# Changes to a helical minibinder against an archaeal acylphosphatase

The target was an archaeal acylphosphatase, a type of enzyme that hydrolyzes acyl phosphates.

Target sequence: MKARLVIEGNVQGVSYRAFVKQIARGLGIKGLVRNLEDVGVEIFCECTKEVLQNFVEMIDKKGDPKEVFSLNVEKINIYNEGEKGYMNPPEEFKTFDVDYGIELTSYQKEYLELQDKIILQCCLQGDC

The starting design was a 63-residue minibinder with two helices.

Starting sequence: QPSRPLRRAIFFAVNAAKREAIKLLRKLEKKKKKGKKDKELEAEIEEAMEKGHEFADKMASLL

The site centered on a helical stretch of the target from Tyr107 to Cys123, bordered by loops carrying Gly13, Ser15, Glu67, Phe69, Tyr100 to Leu104, and Gln125. The binder's first helix ran along this site, and its second lay against target Tyr107, Tyr111 and Leu114.

All structures and binding effects described here are model predictions, not experimental findings. Each design was made from, and compared with, the incumbent, meaning the best design up to that point.

## The faces of the two helices

Changing glutamate 50 to lysine was predicted to be harmless, and the starting design remained the incumbent. On the second helix, Glu50 had only grazed target Tyr107, and the lysine made no lasting contact. The position probably lay too far toward solvent for its charge to matter.

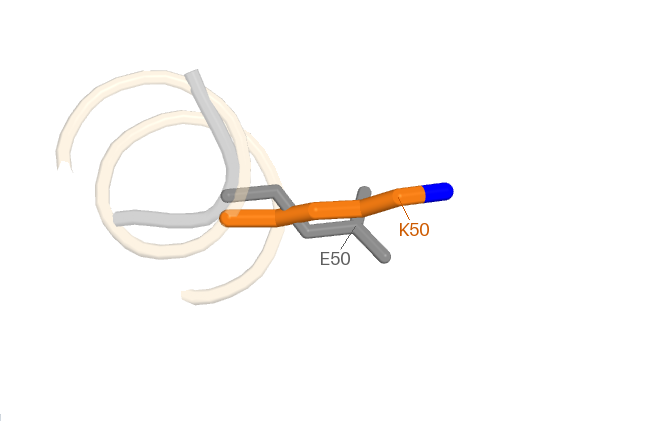
Glutamate 50 to lysine, with the old side chain in gray and the new one in orange; target residues, blue in the close-ups, are too distant to appear here. Only one of the repeated predictions is pictured each time, with dashes for its possible hydrogen bonds; the description keeps to bonds found in a majority of the models.

Changing phenylalanine 12 to methionine, isoleucine 22 to glycine and methionine 49 to serine gave a large predicted loss, with no reliable bound structure. Binder Phe12 had made no stable contact, but Ile22 had rested on target Tyr100 and Leu112, and Met49 on target Tyr107, Gln108 and Tyr111. Stripping hydrophobic surface from both helices was a plausible cause, though no change was isolated.

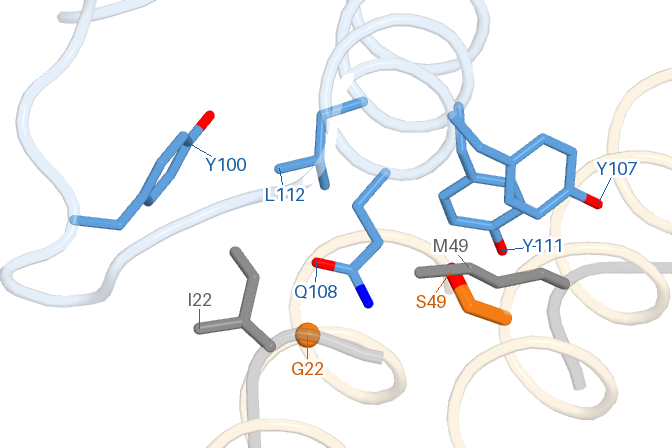
Methionine 49 to serine and isoleucine 22 to glycine, overlaid on the incumbent's pose near target Tyr100, Tyr107, Gln108, Tyr111 and Leu112.

A design combining arginine 7 to lysine, arginine 19 to tyrosine and leucine 25 to threonine was a far poorer predicted binder and could not be placed with confidence. Binder Arg7 had hydrogen-bonded to target Gln125 and formed a salt bridge with target Asp127, while Arg19 only brushed target Gly13. Binder Leu25 had lain against target Ile102 and Gln108. Lysine offers fewer hydrogen bonds than arginine and threonine less nonpolar surface than leucine, so either might have contributed.

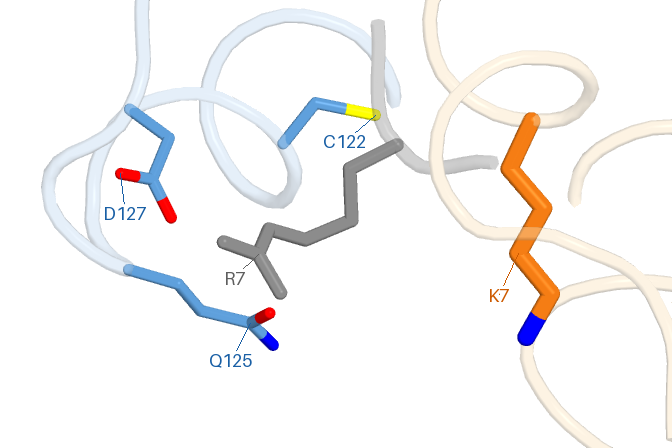
Arginine 7 to lysine, overlaid on the incumbent's pose beside target Cys122, Gln125 and Asp127.

Changing phenylalanine 11 to leucine, lysine 18 to aspartate and glutamate 29 to leucine was computed to be strongly unfavorable, leaving the binding mode uncertain. Binder Phe11 had covered target Ile119, Cys122, Cys123 and Cys128, and Glu29 had touched target Ile102. Binder Lys18 had hydrogen-bonded to target Tyr100 and paired with target Asp116. An aspartate there would face a like charge, although this design could not separate that effect from the others.

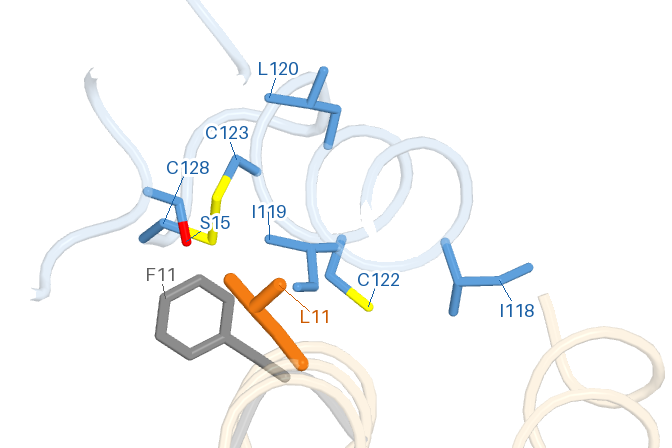
Phenylalanine 11 to leucine, overlaid on the incumbent's pose near target Ile119, Cys122, Cys123 and Cys128.

With lysine 18 to arginine alone, predicted affinity decreased. The arginine kept the salt bridge to target Asp116, but exchanged the hydrogen bond to target Tyr100 for one to the backbone of target Leu112. It also sat near the positive charge of target Arg17. Elsewhere, binder Arg7 lost its salt bridge to target Asp127. The broader charged group seemed to fit less well, even with the ion pair preserved.

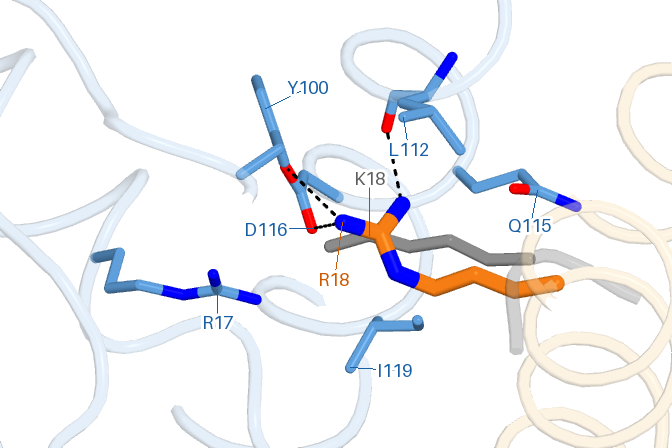
Lysine 18 to arginine among target Arg17, Tyr100, Leu112, Gln115 and Asp116.

Changing glycine 52 to asparagine was predicted to be very harmful. On the second helix, Gly52 had skimmed target Tyr111 and Gln115, and the asparagine only skimmed Gln115. Contacts shifted elsewhere, with binder Asn15 and Lys18 losing their hydrogen bonds to target Ser15 and Tyr100. There may have been little room for a polar side chain, but the local contacts did not explain so large an effect.

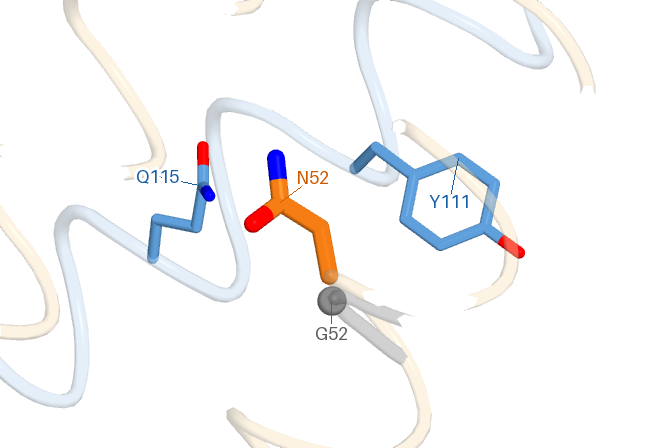
Glycine 52 to asparagine beside target Tyr111 and Gln115.

Changing glutamine 1 to serine, arginine 8 to leucine and leucine 25 to phenylalanine produced a better predicted binder, which became the incumbent with all three changes. Binder position 1 made no lasting contact before or after. Where Arg8 had scarcely reached target Asp127, Leu8 settled against target Phe69. Binder Phe25 kept the contact with target Gln108 and exchanged target Ile102 for Leu104 and Leu112. Binder Arg4 and Arg7 lost their salt bridges to target Asp127, and Arg4 paired with target Glu67 instead. The new hydrophobic packing may have helped, but no single change could be credited.

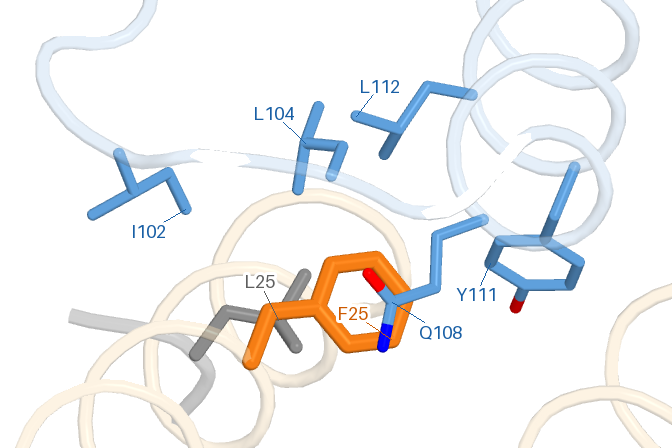
Leucine 25 to phenylalanine among target Ile102, Leu104, Gln108, Tyr111 and Leu112.

## Around target Tyr111 and Leu114

Changing alanine 56 to leucine was computed to be neutral, and it was not kept. The alanine had touched target Leu114, and the leucine also reached target Tyr111, Gln115 and Ile118. However, binder Val14 lost contact with Ile118 and binder His53 with Leu114, so the larger side chain may simply have taken over its neighbors' work.

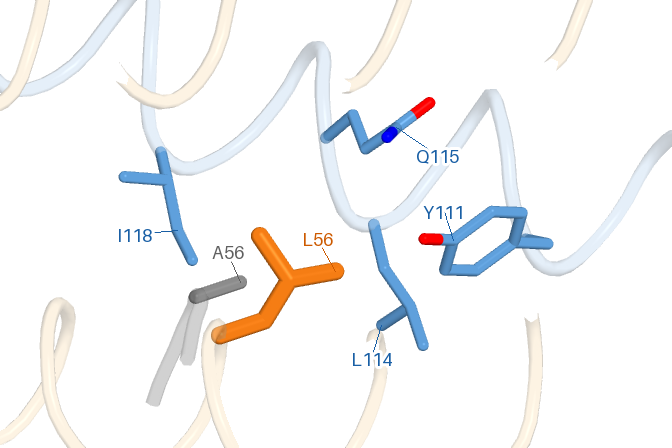
Alanine 56 to leucine against target Tyr111, Leu114, Gln115 and Ile118.

Histidine 53 to methionine was likewise predicted to be harmless, leaving the incumbent in place. In the incumbent, His53 lay against target Leu114, and the flexible methionine extended to target Tyr107 and Tyr111 as well. The wider contact brought no evident benefit.

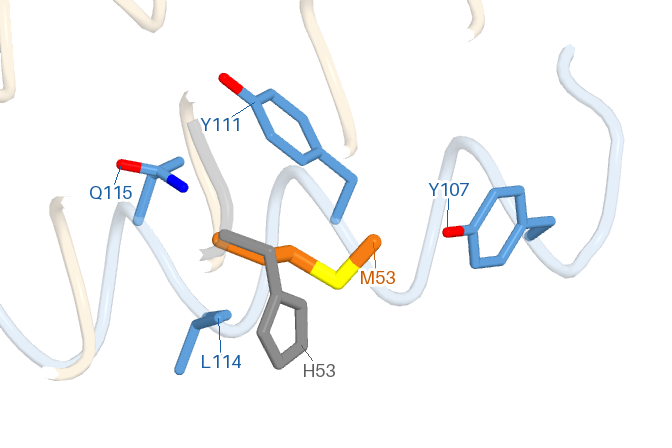
Histidine 53 to methionine near target Tyr107, Tyr111, Leu114 and Gln115.

Predicted affinity held roughly steady with alanine 21 to glycine, which was not carried forward. The first helix lost the alanine's contact with target Tyr111, but binder Phe25 now touched that ring, perhaps making up for the missing methyl group.

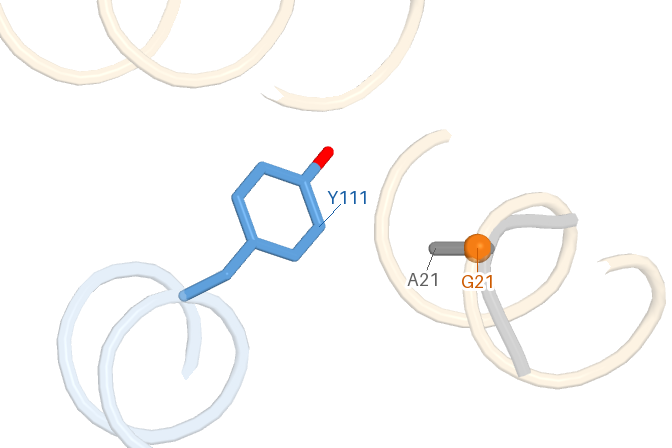
Alanine 21 to glycine opposite target Tyr111.

## The first helix and the flanking loops

Changing glutamate 29 to tyrosine brought a large predicted loss. Binder Glu29 had lain against target Ile102 and hydrogen-bonded to the backbone of target Glu103, whereas the tyrosine merely leaned on Glu103. The binder shifted, and at the other end of the helix Arg4 and Leu8 parted from target Glu67 and Phe69, respectively. The carboxylate's hold on the loop may have helped set the position of the whole helix.

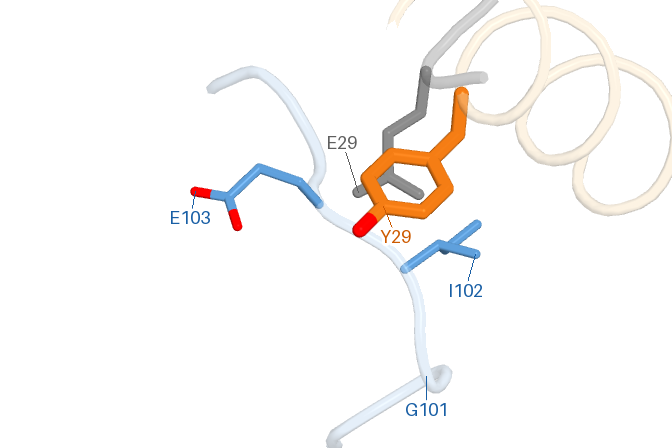
Glutamate 29 to tyrosine beside target Gly101, Ile102 and Glu103.

Phenylalanine 25 to serine was computed to be highly unfavorable, and no dependable complex emerged. The binder's ring had filled the space among target Leu104, Gln108 and Leu112. A small hydroxyl side chain would presumably leave that largely nonpolar patch uncovered.

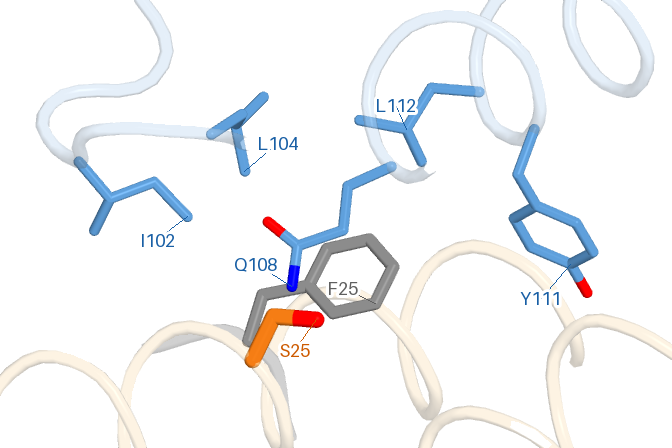
Phenylalanine 25 to serine, overlaid on the incumbent's pose near target Leu104, Gln108 and Leu112.

Changing leucine 8 to lysine gave neither a predicted gain nor a loss, so the leucine stayed. The lysine preserved the contact with target Phe69 and added a salt bridge to target Glu67, while binder Ile22 and Arg26 lost their contacts with target Tyr100. Lysine's hydrocarbon stem could apparently stand in for leucine at this edge.

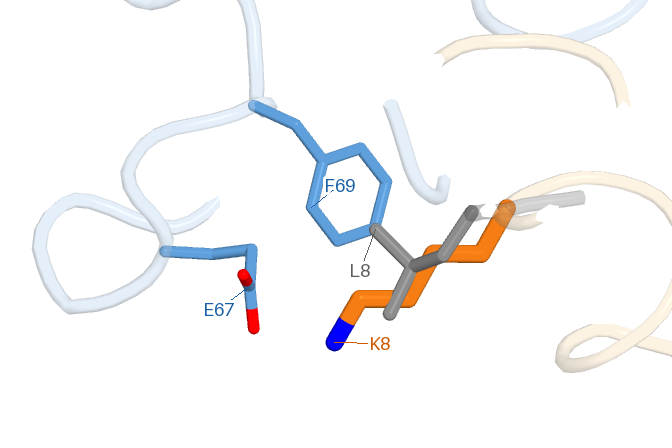
Leucine 8 to lysine beside target Glu67 and Phe69.

Predicted affinity decreased sharply with phenylalanine 25 to asparagine, and the binder had no trustworthy placement. Though larger than serine, the amide was probably also a poor partner for target Leu104 and Leu112. Together, these two single changes suggested that the position needed hydrophobic bulk.

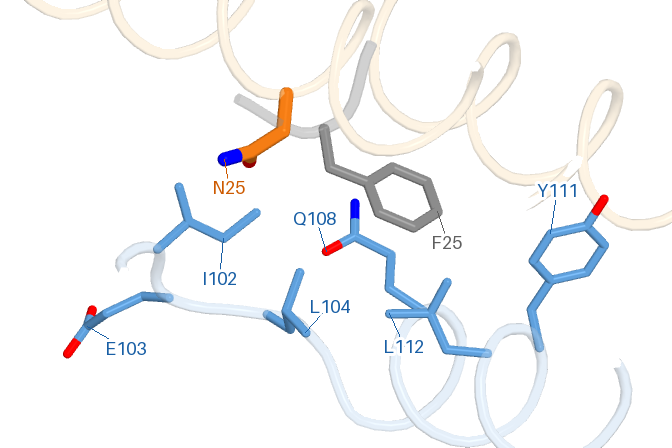
Phenylalanine 25 to asparagine, overlaid on the incumbent's pose near target Ile102, Leu104, Gln108 and Leu112.

## Around target Gln115 and Ile119

Changing asparagine 15 to valine was predicted to be harmful. Both binder side chains rested on target Ile119, but binder Phe11 lost its contact with the target's Val14. Valine branches close to the backbone and suits helices only moderately, so it may have fitted awkwardly despite its hydrophobic neighbor.

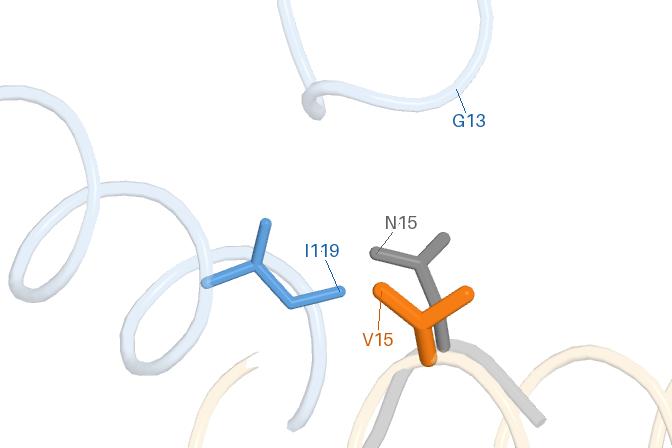
Asparagine 15 to valine near target Gly13 and Ile119.

A design with valine 14 to phenylalanine, asparagine 15 to glutamine and methionine 49 to lysine was a much poorer predicted binder, with no clearly defined complex. Binder Val14 had nestled against target Gln115, Ile118 and Ile119, with Asn15 also on Ile119. Binder Met49 had lain across target Tyr107, Gln108 and Tyr111. Crowding on the first helix and a new charge on the second were both possible causes.

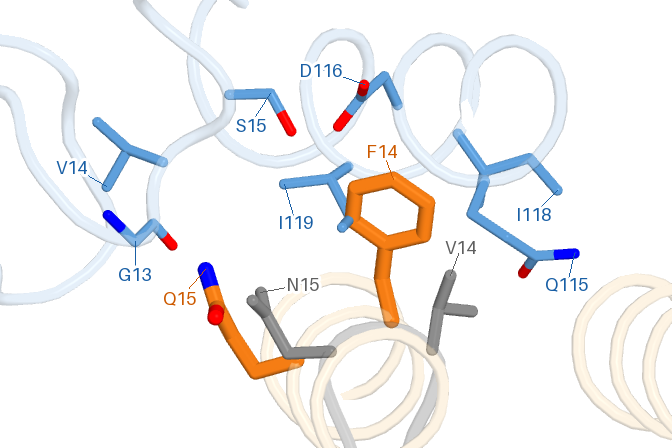
Valine 14 to phenylalanine and asparagine 15 to glutamine, overlaid on the incumbent's pose near target Gln115, Ile118 and Ile119.

Changing leucine 8 to isoleucine, alanine 21 to phenylalanine and methionine 49 to phenylalanine was computed to be strongly unfavorable. Binder Ile8 only just reached target Phe69. Both new rings met target Tyr111, and Phe49 kept methionine's contact with target Tyr107 but not with Gln108. Binder Ile22 and Phe25 lost their packing against target Tyr100 and Leu112, respectively. The added bulk may have pushed these residues away, though the changes were not separated.

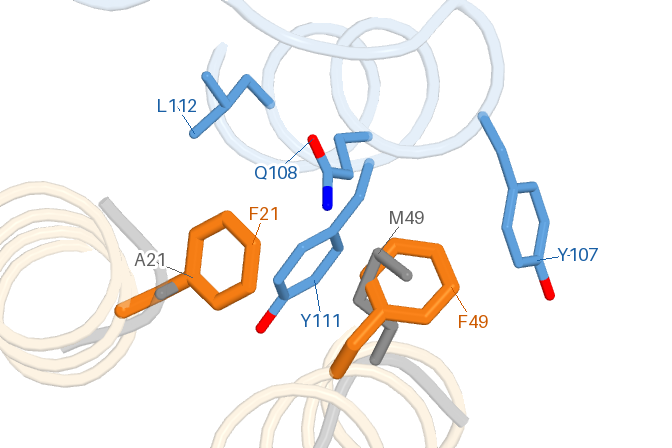
Methionine 49 to phenylalanine and alanine 21 to phenylalanine near target Tyr107, Gln108, Tyr111 and Leu112.

Changing asparagine 15 to serine gave a predicted gain, and this design became the incumbent. The serine only brushed target Ile119, which the asparagine had packed against, and binder Arg26 lost its hydrogen bond to the backbone of target Tyr100. No new contact explained the gain. Considered alongside the valine result, it suggested that a small, unbranched side chain fitted most easily here.

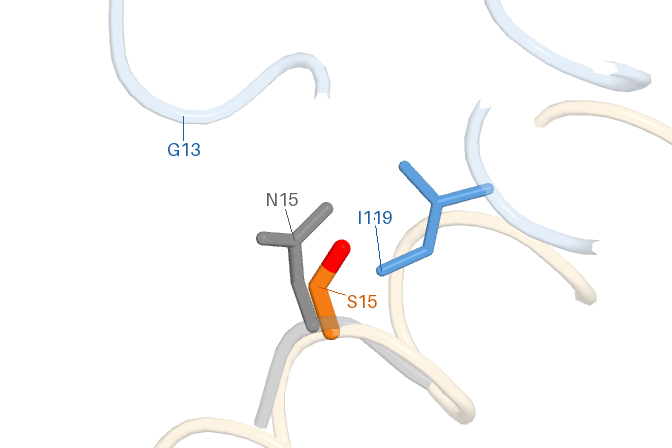
Asparagine 15 to serine near target Gly13 and Ile119.

## The whole interface

That last design was the best overall, a better predicted binder than the start, with a confidently modelled interface. It carried glutamine 1 to serine, arginine 8 to leucine, asparagine 15 to serine and leucine 25 to phenylalanine.

Final sequence: SPSRPLRLAIFFAVSAAKREAIKLFRKLEKKKKKGKKDKELEAEIEEAMEKGHEFADKMASLL

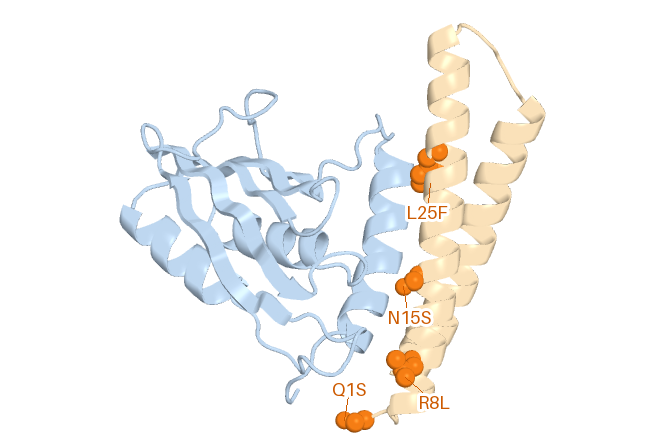
The final complex, with the target in pale blue, the binder in pale orange and the side chains that differ from the start as orange spheres.

The predictions favored a hydrophobic stripe along the binder's first helix. The clearest need was a large nonpolar residue at binder position 25, where phenylalanine met target Leu104 and Leu112. Binder Phe11 and Val14 covered the target surface around Ile119, Ile22 met target Tyr100 and Leu112, and Met49 on the second helix lay against target Tyr107 and Tyr111. Those four were changed only in combinations, so their individual importance remained uncertain.

Among polar positions, the predictions favored lysine over arginine at binder position 18, facing target Asp116, and glutamate at 29, bonded to the backbone of target Glu103. They also preferred serine at binder position 15 and glycine at 52. Binder positions 8, 21, 50, 53 and 56 each tolerated a single substitution without a predicted gain.

The changes to avoid, according to the predictions, were small polar residues at binder position 25, tyrosine at 29, asparagine at 52, valine at 15 and arginine at 18. Crowding target Tyr111 with extra aromatic rings was also suspect.